# Side-chain swaps in a thioredoxin minibinder

The starting design is a 92-residue minibinder that sits along an exposed strand of its target, a gammaproteobacterial thioredoxin. All structures and binding effects described here come from computation, not experiment.

Target sequence: MSVKSVTKENFKSIVSEPGVKLIRFWASWCAPCMMMAPIYKNAANKLSDKALLGEVDVIAQPDLANLHRIRSIPTTVLYKDGKHMGQFSGVLNESELLSIVNQALN

Starting binder sequence: GRPLAHLKYRKFQMRIGDNVTIKIFDLNKEVLVTLTRPLVDGRLSESAFKELRRELESSPAGFSKEEIDDFVDYFRDILGEGAIEDFFRRNR

Structure prediction before any mutation:
């Protein structure tokens, strides 16, 4: 139900599992990231049976940010069944998060 | 090194499926540029990146040359070079 903390140690296992994954890249100094945090948490609760919603602290996890070419935060990355399916820069509202997941599910 | 805010620019969405769709937005969520092109062997072709450059150059939003270079290089890094696929291949 809660947002999953994604790190270099668990990243591969998380995204390799079947199903839809969203991963939000953020940092505590980023005001738009902090504004998005409660929206993202609510979306994770609403989507708990449909997708895993995770997040990466780019201060703690620079290698994951570099792997995904994160040049601005927040940025949300989409995976499905181990495949990189999209990236969405900037704040996303709840409707946008739900739409991204529902479209990825088909 | 480079700060994360180096690409201090408009928002984008990129979706990868049978086609790749790239949308670039202004601050009011109005779409400024849309590109949709098929993948060939899981990657965008160089002609797709040339078209993205032309779309950015012709946009009335007035992208600077530096912004255009940054966007094209960004999407080429993600969609042309296979770094994510290489990561999974090495770490399986």
């Amino acid at each position: 139900m809660s947002v999953k903390s994604v790190t270099k140690e668990n990243f591969k296992s998380i995204v390799s599992e079947p199903g839809v994954k969203l991963i939000r890249f953020w940092a505590s100094w980023c005001a738009p990231c902090m504004m998005m945090a409660p929206i993202y948490k609510n979306a994770a609760n609403k989507l708990s049976d449909k997708a895993l919603l995770g997040e990466v602290d780019v201060i703690a996890q620079p290698d994951l940010a570099n792997l995904h070419r994160i040049r601005s935060i927040p940025t949300t990355v989409l995976y499905k069944d181990g495949k990189h399916m999209g990236q969405f820069s900037g704040v996303l509202n709840e409707s946008e998060l739900l739409s991204i997941v529902n479209q990825a599910l088909n | 090194g480079r700060p994360l805010a180096h690409l201090k620019y408009r928002k984008f969405q990129m979706r990868i499926g049978d086609n790749v769709t790239i949308k670039i937005f202004d601050l009011n969520k109005e779409v400024l540029v849309t590109l949709t092109r098929p993948l060939v062997d899981g990657r965008l072709s160089e002609s797709a990146f040339k078209e993205l450059r032309r779309e950015l150059e012709s946009s009335p939003a007035g992208f600077s040359k530096e912004e255009i270079d940054d966007f094209v290089d960004y999407f080429r890094d993600i969609l042309g070079e296979g770094a994510i696929e290489d990561f999974f291949r090495r770490n399986r």

The binder's first strand pairs with the target backbone from Met85 to Ser89. Its third helix lies against the target loop bearing Arg69 and Arg71, and its fourth covers a patch around target Phe11, Leu67 and Tyr79. Each candidate is built on, and compared with, the parent, meaning the best design so far.

## Y74F and N91R

Binder Tyr74 rests on target Arg69 and Arg71 and hydrogen-bonds to Gln87, while binder Asn91 bonds through backbone to target Lys12. With Y74F and N91R engineered in, the target is predicted to find a looser partner, so the parent stays. Phe74 keeps the packing but has no hydroxyl for Gln87, and Arg91 bonds instead to the backbone of target Lys8. Either swap could be responsible.

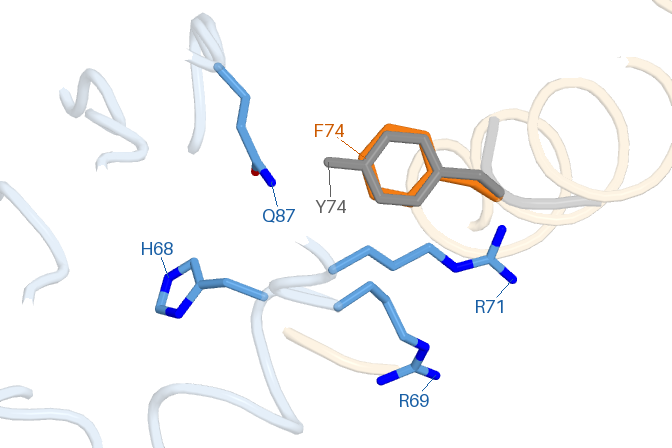
Y74F beside target Arg69, Arg71 and Gln87, with the old side chain gray, the new one orange and target residues blue. These views use one predicted model apiece and draw its polar contacts as dashes; the discussion ignores those that don't recur across predictions.

## F88L

Binder Phe88 lies against target Phe11, Lys12, Val15 and Tyr79. The binder is altered by F88L, and its modelled grip tightens, making this the new parent. Leu88 only grazes the patch, but binder Ile84 now reaches target Tyr79 and binder Phe87 reaches Lys12. The smaller side chain may let its neighbors settle closer.

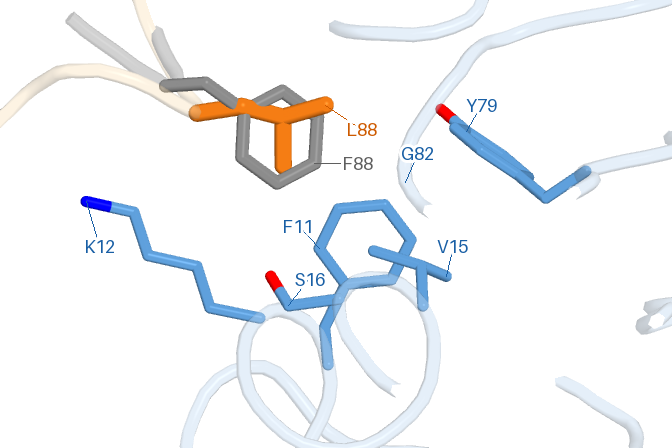
F88L beside target Phe11, Lys12, Val15 and Tyr79.

## F12Q and I16K

Binder Phe12 packs on target Gln87 and pairs with Ser89; binder Ile16 lies along target His84 to Gly86 and pairs with Met85. Together, F12Q and I16K strengthen predicted binding, and both are carried forward. Gln12 rests on target Phe88, and Lys16 has no lasting contact. Binder Lys11 takes over the pairing with Ser89, and binder Met14 now faces target Leu78 and Phe88. The strand appears to slip into a better-fitting register, though neither swap can be credited alone.

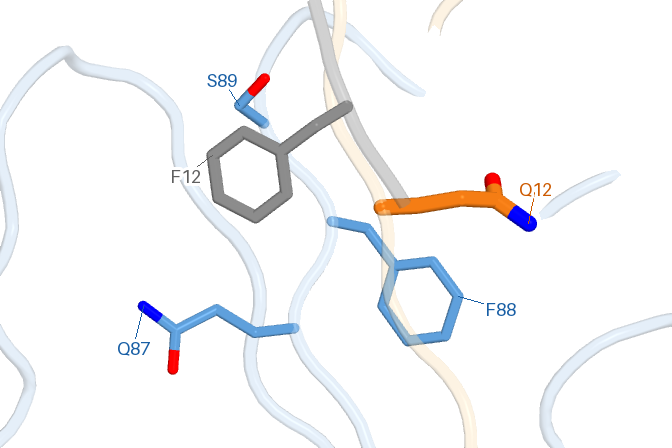
F12Q beside target Gln87, Phe88 and Ser89.

## M14V

Binder Met14 nestles among target Leu78, Phe88, Gln103 and Ala104. M14V leaves the computed hold looser than the parent's and is dropped. Val14 touches only Phe88, suggesting that a short, branched side chain cannot reach across this largely nonpolar site.

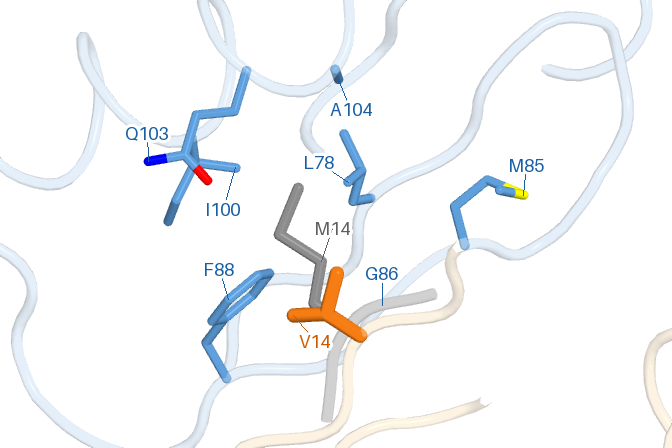
M14V beside target Leu78, Phe88, Gln103 and Ala104.

## D73V

Binder Asp73, in the third helix, makes a backbone-mediated hydrogen bond with target Arg71. The model says D73V leaves the interface about as strong, and the parent stays. Val73 merely brushes Arg71, so that bond seems dispensable.

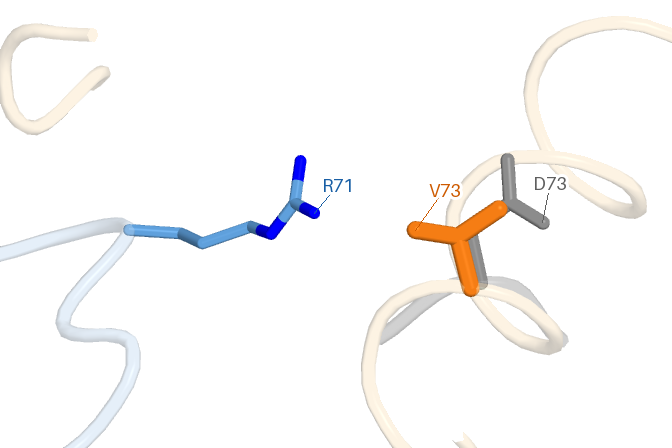
D73V beside target Arg71.

## M14N

This candidate puts asparagine in place of binder Met14, which contacts target Leu78, Phe88, Gln103 and Ala104. For M14N, the predicted verdict is strongly unfavorable, and it is discarded. Asn14 makes no steady contact, the binder shifts, and its Lys11 no longer pairs with target Ser89. Both short and polar, asparagine probably cannot anchor the strand.

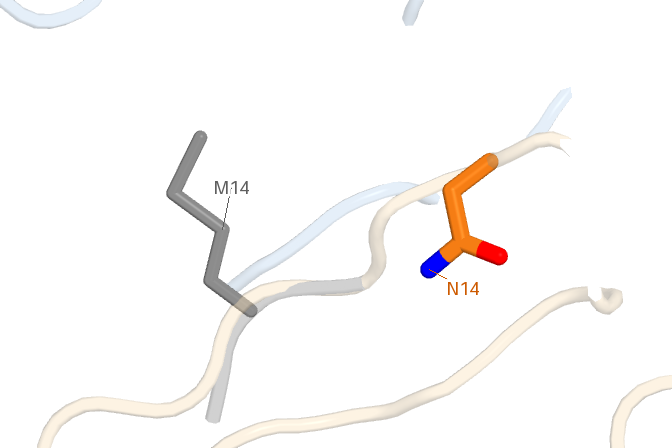
M14N, with the old binder laid onto the new pose and no target residue near enough to draw.

## K11Y

Binder Lys11 engages target Ser89 through backbone hydrogen bonds. With K11Y introduced, the target is expected to find a tighter partner, and the candidate becomes the parent. Tyr11 keeps those bonds, packs on Ser89 and hydrogen-bonds to target Ser72, while binder His6 gains contact with target Arg71. A broad ring plausibly covers surface that the flexible lysine leaves open.

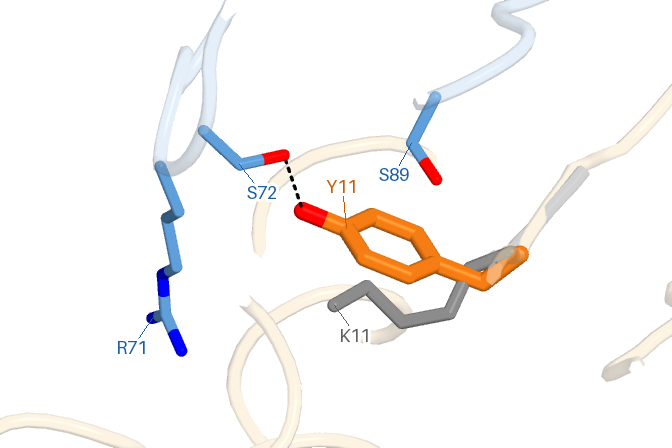
K11Y beside target Arg71, Ser72 and Ser89.

## R10Y and I78D

Binder Arg10 rests on target Gly90, and binder Ile78 on target His68 and Arg69. R10Y and I78D together loosen the modelled grip greatly and are not kept. Tyr10 still covers Gly90, but Asp78 gives up the isoleucine's packing and only skims target His84. Binder Tyr11 also loses its bond to Ser72. Placing a charge at a packed position may be costly, although this pair alone cannot show that.

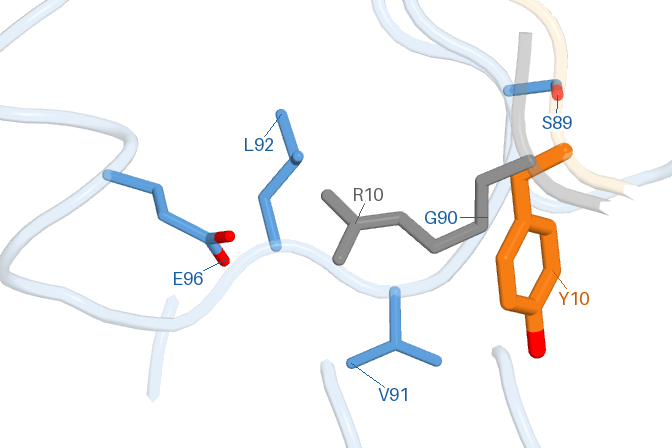
R10Y beside target Ser89, Gly90, Val91 and Glu96.

## R92N

Binder Arg92, the last residue, has no lasting contact with the target. R92N leaves predicted binding essentially unchanged, and the parent stands. Asn92 is equally detached, as suits a position outside the interface.

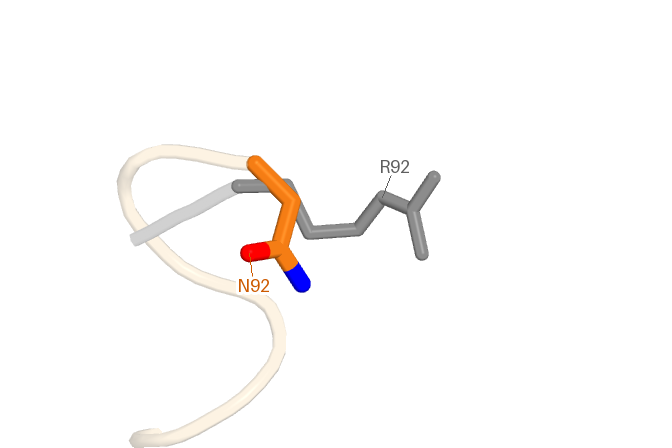
R92N, with no target residue near enough to draw.

## Y74Q and R90F

Binder Tyr74 contacts target Arg69, Arg71 and Gln87, while binder Arg90 just grazes target Lys12. Y74Q with R90F leaves the computed hold looser, and both are dropped. Gln74 touches Arg71 and bonds to the Arg69 backbone but loses Gln87; Phe90 remains peripheral. The bonds from binder Tyr11 to target Ser72 and binder Phe87 to target Lys12 also disappear. Both candidates lacking Tyr74 lose its Gln87 bond, which hints at its value, but each carries a second swap.

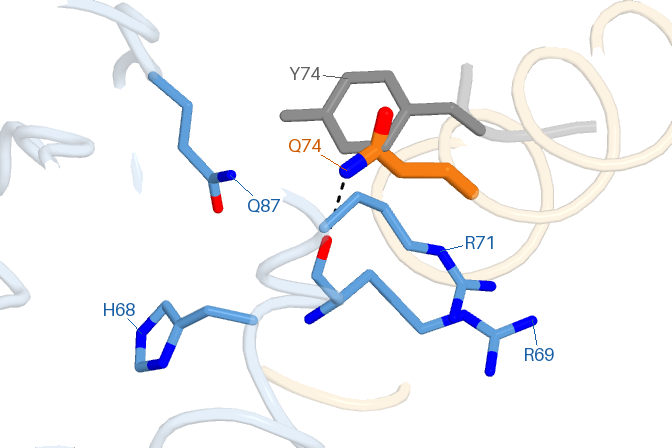
Y74Q beside target Arg69, Arg71 and Gln87.

## Y11F

Binder Tyr11 pairs with and packs on target Ser89, and hydrogen-bonds to Ser72. The model says Y11F weakens the interface, so tyrosine stays. Phe11 in the binder keeps the backbone bonds but loses both the Ser72 bond and the Ser89 packing. The hydroxyl may help seat a ring of this size.

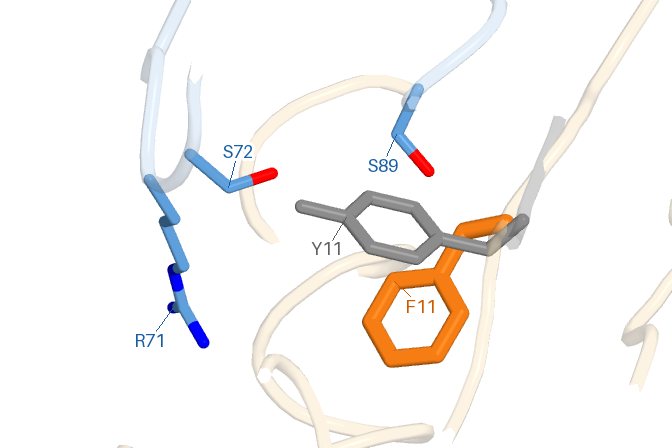
Y11F beside target Arg71, Ser72 and Ser89.

## K29Q

Binder Lys29 reaches from a loop to form a salt bridge with target Glu96. For K29Q, the computed verdict is neutral, and the parent is retained. Gln29 makes no steady contact. The bridge probably adds little, as is common for ion pairs exposed to water.

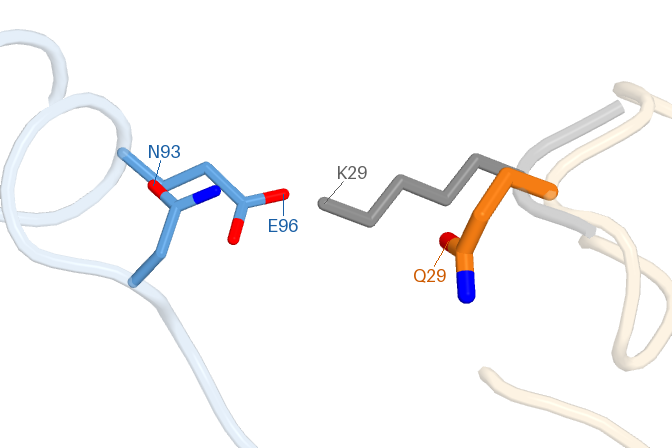
K29Q beside target Asn93 and Glu96.

## R10H

Binder Arg10 lies over target Gly90. With R10H in place, the target is predicted to find much the same partner, and the swap is not adopted. His10 covers Gly90 too, so this contact does not seem to need arginine.

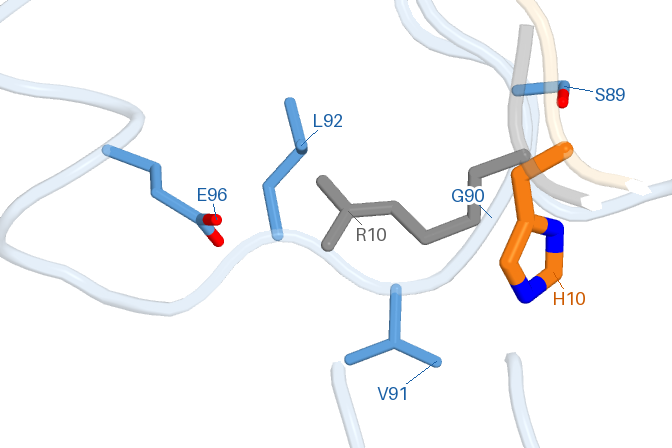
R10H beside target Ser89, Gly90 and Val91.

## R10Y

Here tyrosine replaces binder Arg10, over target Gly90, with no accompanying swap. The modelled grip stays about as it was, and so does the parent. Tyr10 packs on Gly90, and binder Lys29 gains a bond to the backbone of target Val91. Since R10Y is tolerated alone, I78D likely caused the large loss when the two were paired.

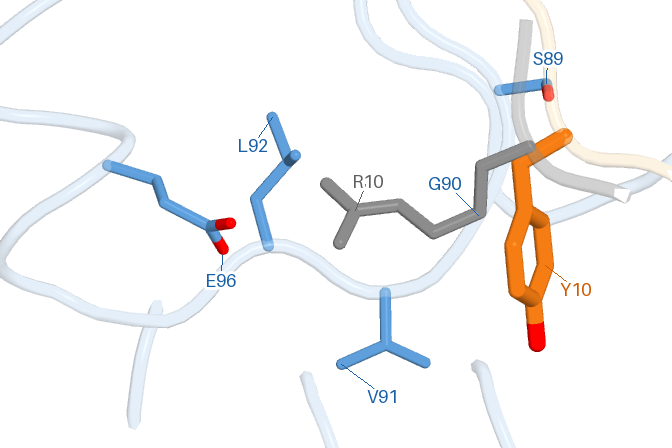
R10Y beside target Gly90, Val91 and Glu96.

## Y11W

Tryptophan replaces binder Tyr11, which contacts target Ser72 and Ser89. Y11W leaves predicted binding roughly unchanged, and the parent stays. Trp11 lacks the Ser72 bond but, unlike phenylalanine, keeps the Ser89 packing. That packing may therefore matter more than the bond, or the larger ring may compensate for its loss.

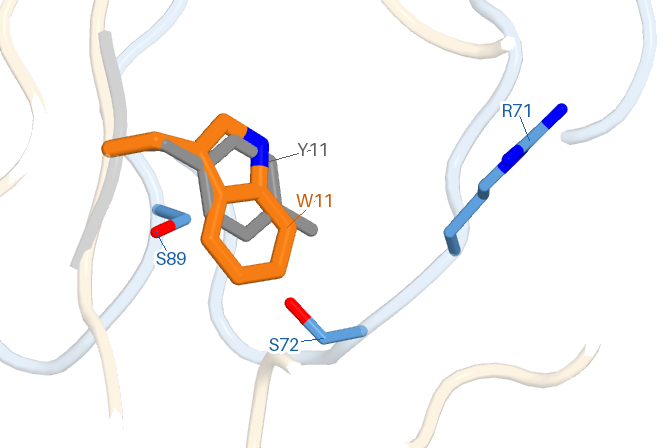
Y11W beside target Arg71, Ser72 and Ser89.

## D73E and F87Y

Binder Asp73 now only skims target Arg71, while binder Phe87 packs on target Phe11, Lys12 and Leu67. D73E with F87Y leaves the expected hold about level with the parent's, and neither is adopted. Glu73 remains marginal and Tyr87 preserves the ring's contacts, suggesting room for a hydroxyl there.

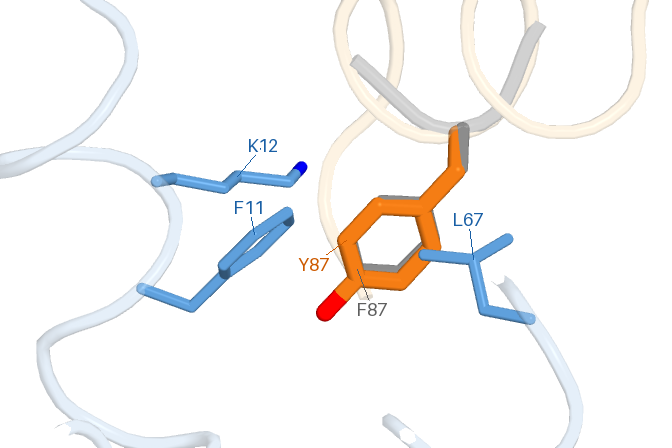
F87Y beside target Phe11, Lys12 and Leu67.

## R10N and Y11H

Binder Arg10 covers target Gly90, and binder Tyr11 holds target Ser72 and Ser89. The model says R10N with Y11H weakens the interface severely, and the pair is discarded. The binder shifts: Asn10 moves to target Phe88 and Ser89, and His11 pairs with target Gln87, displacing binder Gln13. This slip in register probably explains the loss, but neither swap is tested alone.

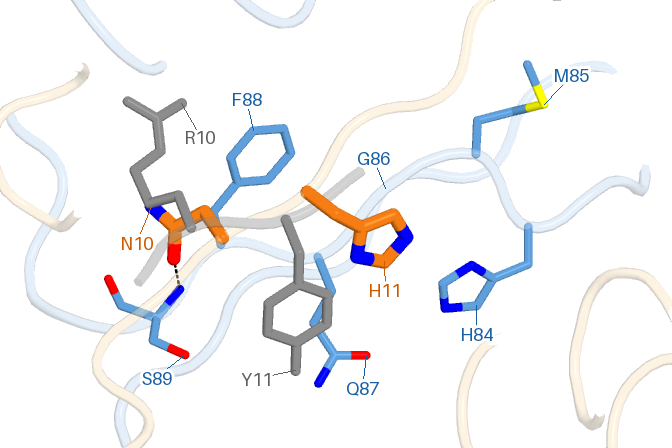
Y11H and R10N beside target Gly86 to Ser89, with the old binder laid onto the new pose.

## E85L

Binder Glu85, in the fourth helix, makes only glancing contact with target His84. For E85L, the predicted verdict is unfavorable, and glutamate stays. Leu85 has no steady contact, and packing is lost between binder His6 and target Arg71 and between binder Gln13 and target Gln87. The local contacts do not explain the result.

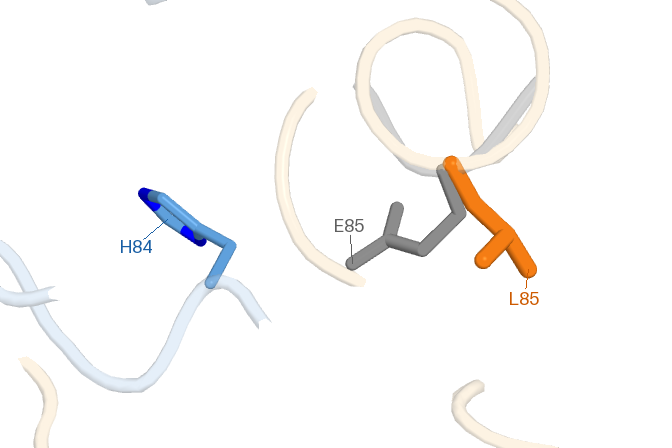
E85L beside target His84.

## R15E

Binder Arg15 packs on target Met85 and pairs with its backbone. With R15E engineered in, the target is expected to find an about equal partner, and the parent stands. Glu15 keeps both interactions despite the reversed charge, consistent with a position that works mainly through its backbone.

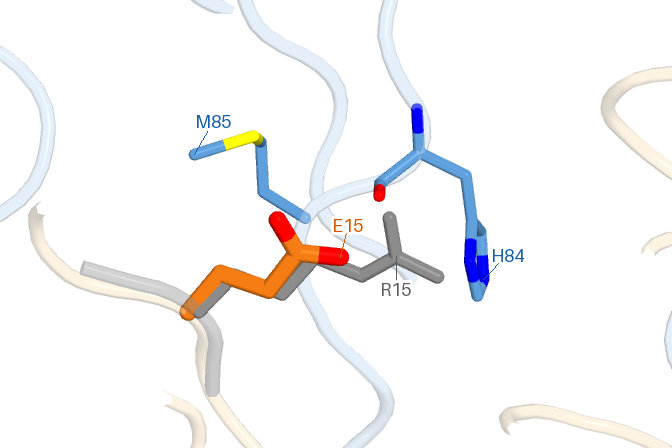
R15E beside target His84 and Met85.

## The best design and what the target favors

The best design carries K11Y, F12Q, I16K and F88L. Its predicted binding is far better than that of the start, and its interface is modelled with confidence.

Final binder sequence: GRPLAHLKYRYQQMRKGDNVTIKIFDLNKEVLVTLTRPLVDGRLSESAFKELRRELESSPAGFSKEEIDDFVDYFRDILGEGAIEDFLRRNR

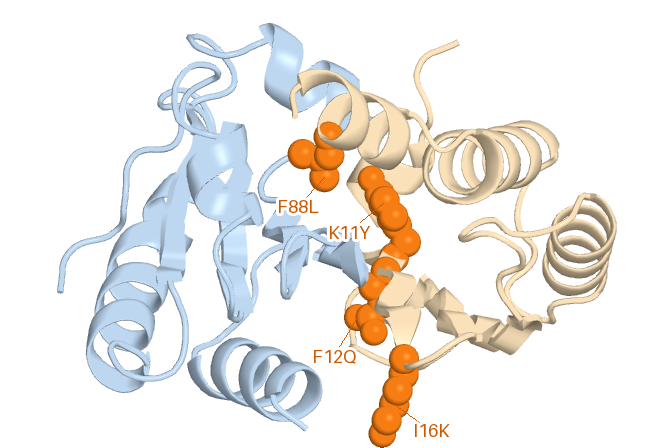
The final complex, with the target pale blue, the binder pale orange and side chains that differ from the start as orange spheres.

The predictions favor a strand whose residues 11, 13 and 15 pair with target Ser89, Gln87 and Met85. Binder position 14 does best with a long nonpolar side chain, methionine, against target Leu78 and Phe88. Position 11 favors a large ring that packs on target Ser89, either tyrosine or tryptophan.

On the helices, the predictions support nonpolar Ile78 against target His68 and Arg69 and, less certainly, Tyr74 reaching target Gln87. Binder Asp77 forms salt bridges with target Arg69 and Arg71 but is never varied. The patch around target Phe11 accepts an aromatic ring at binder position 87 and prefers leucine to phenylalanine at 88. Binder positions 10, 15, 29, 73 and 92 tolerate the single swaps tried.

The computed results argue against short or polar side chains at binder position 14, phenylalanine at 11, aspartate at 78, leucine at 85, and swaps that pull the strand out of its final register.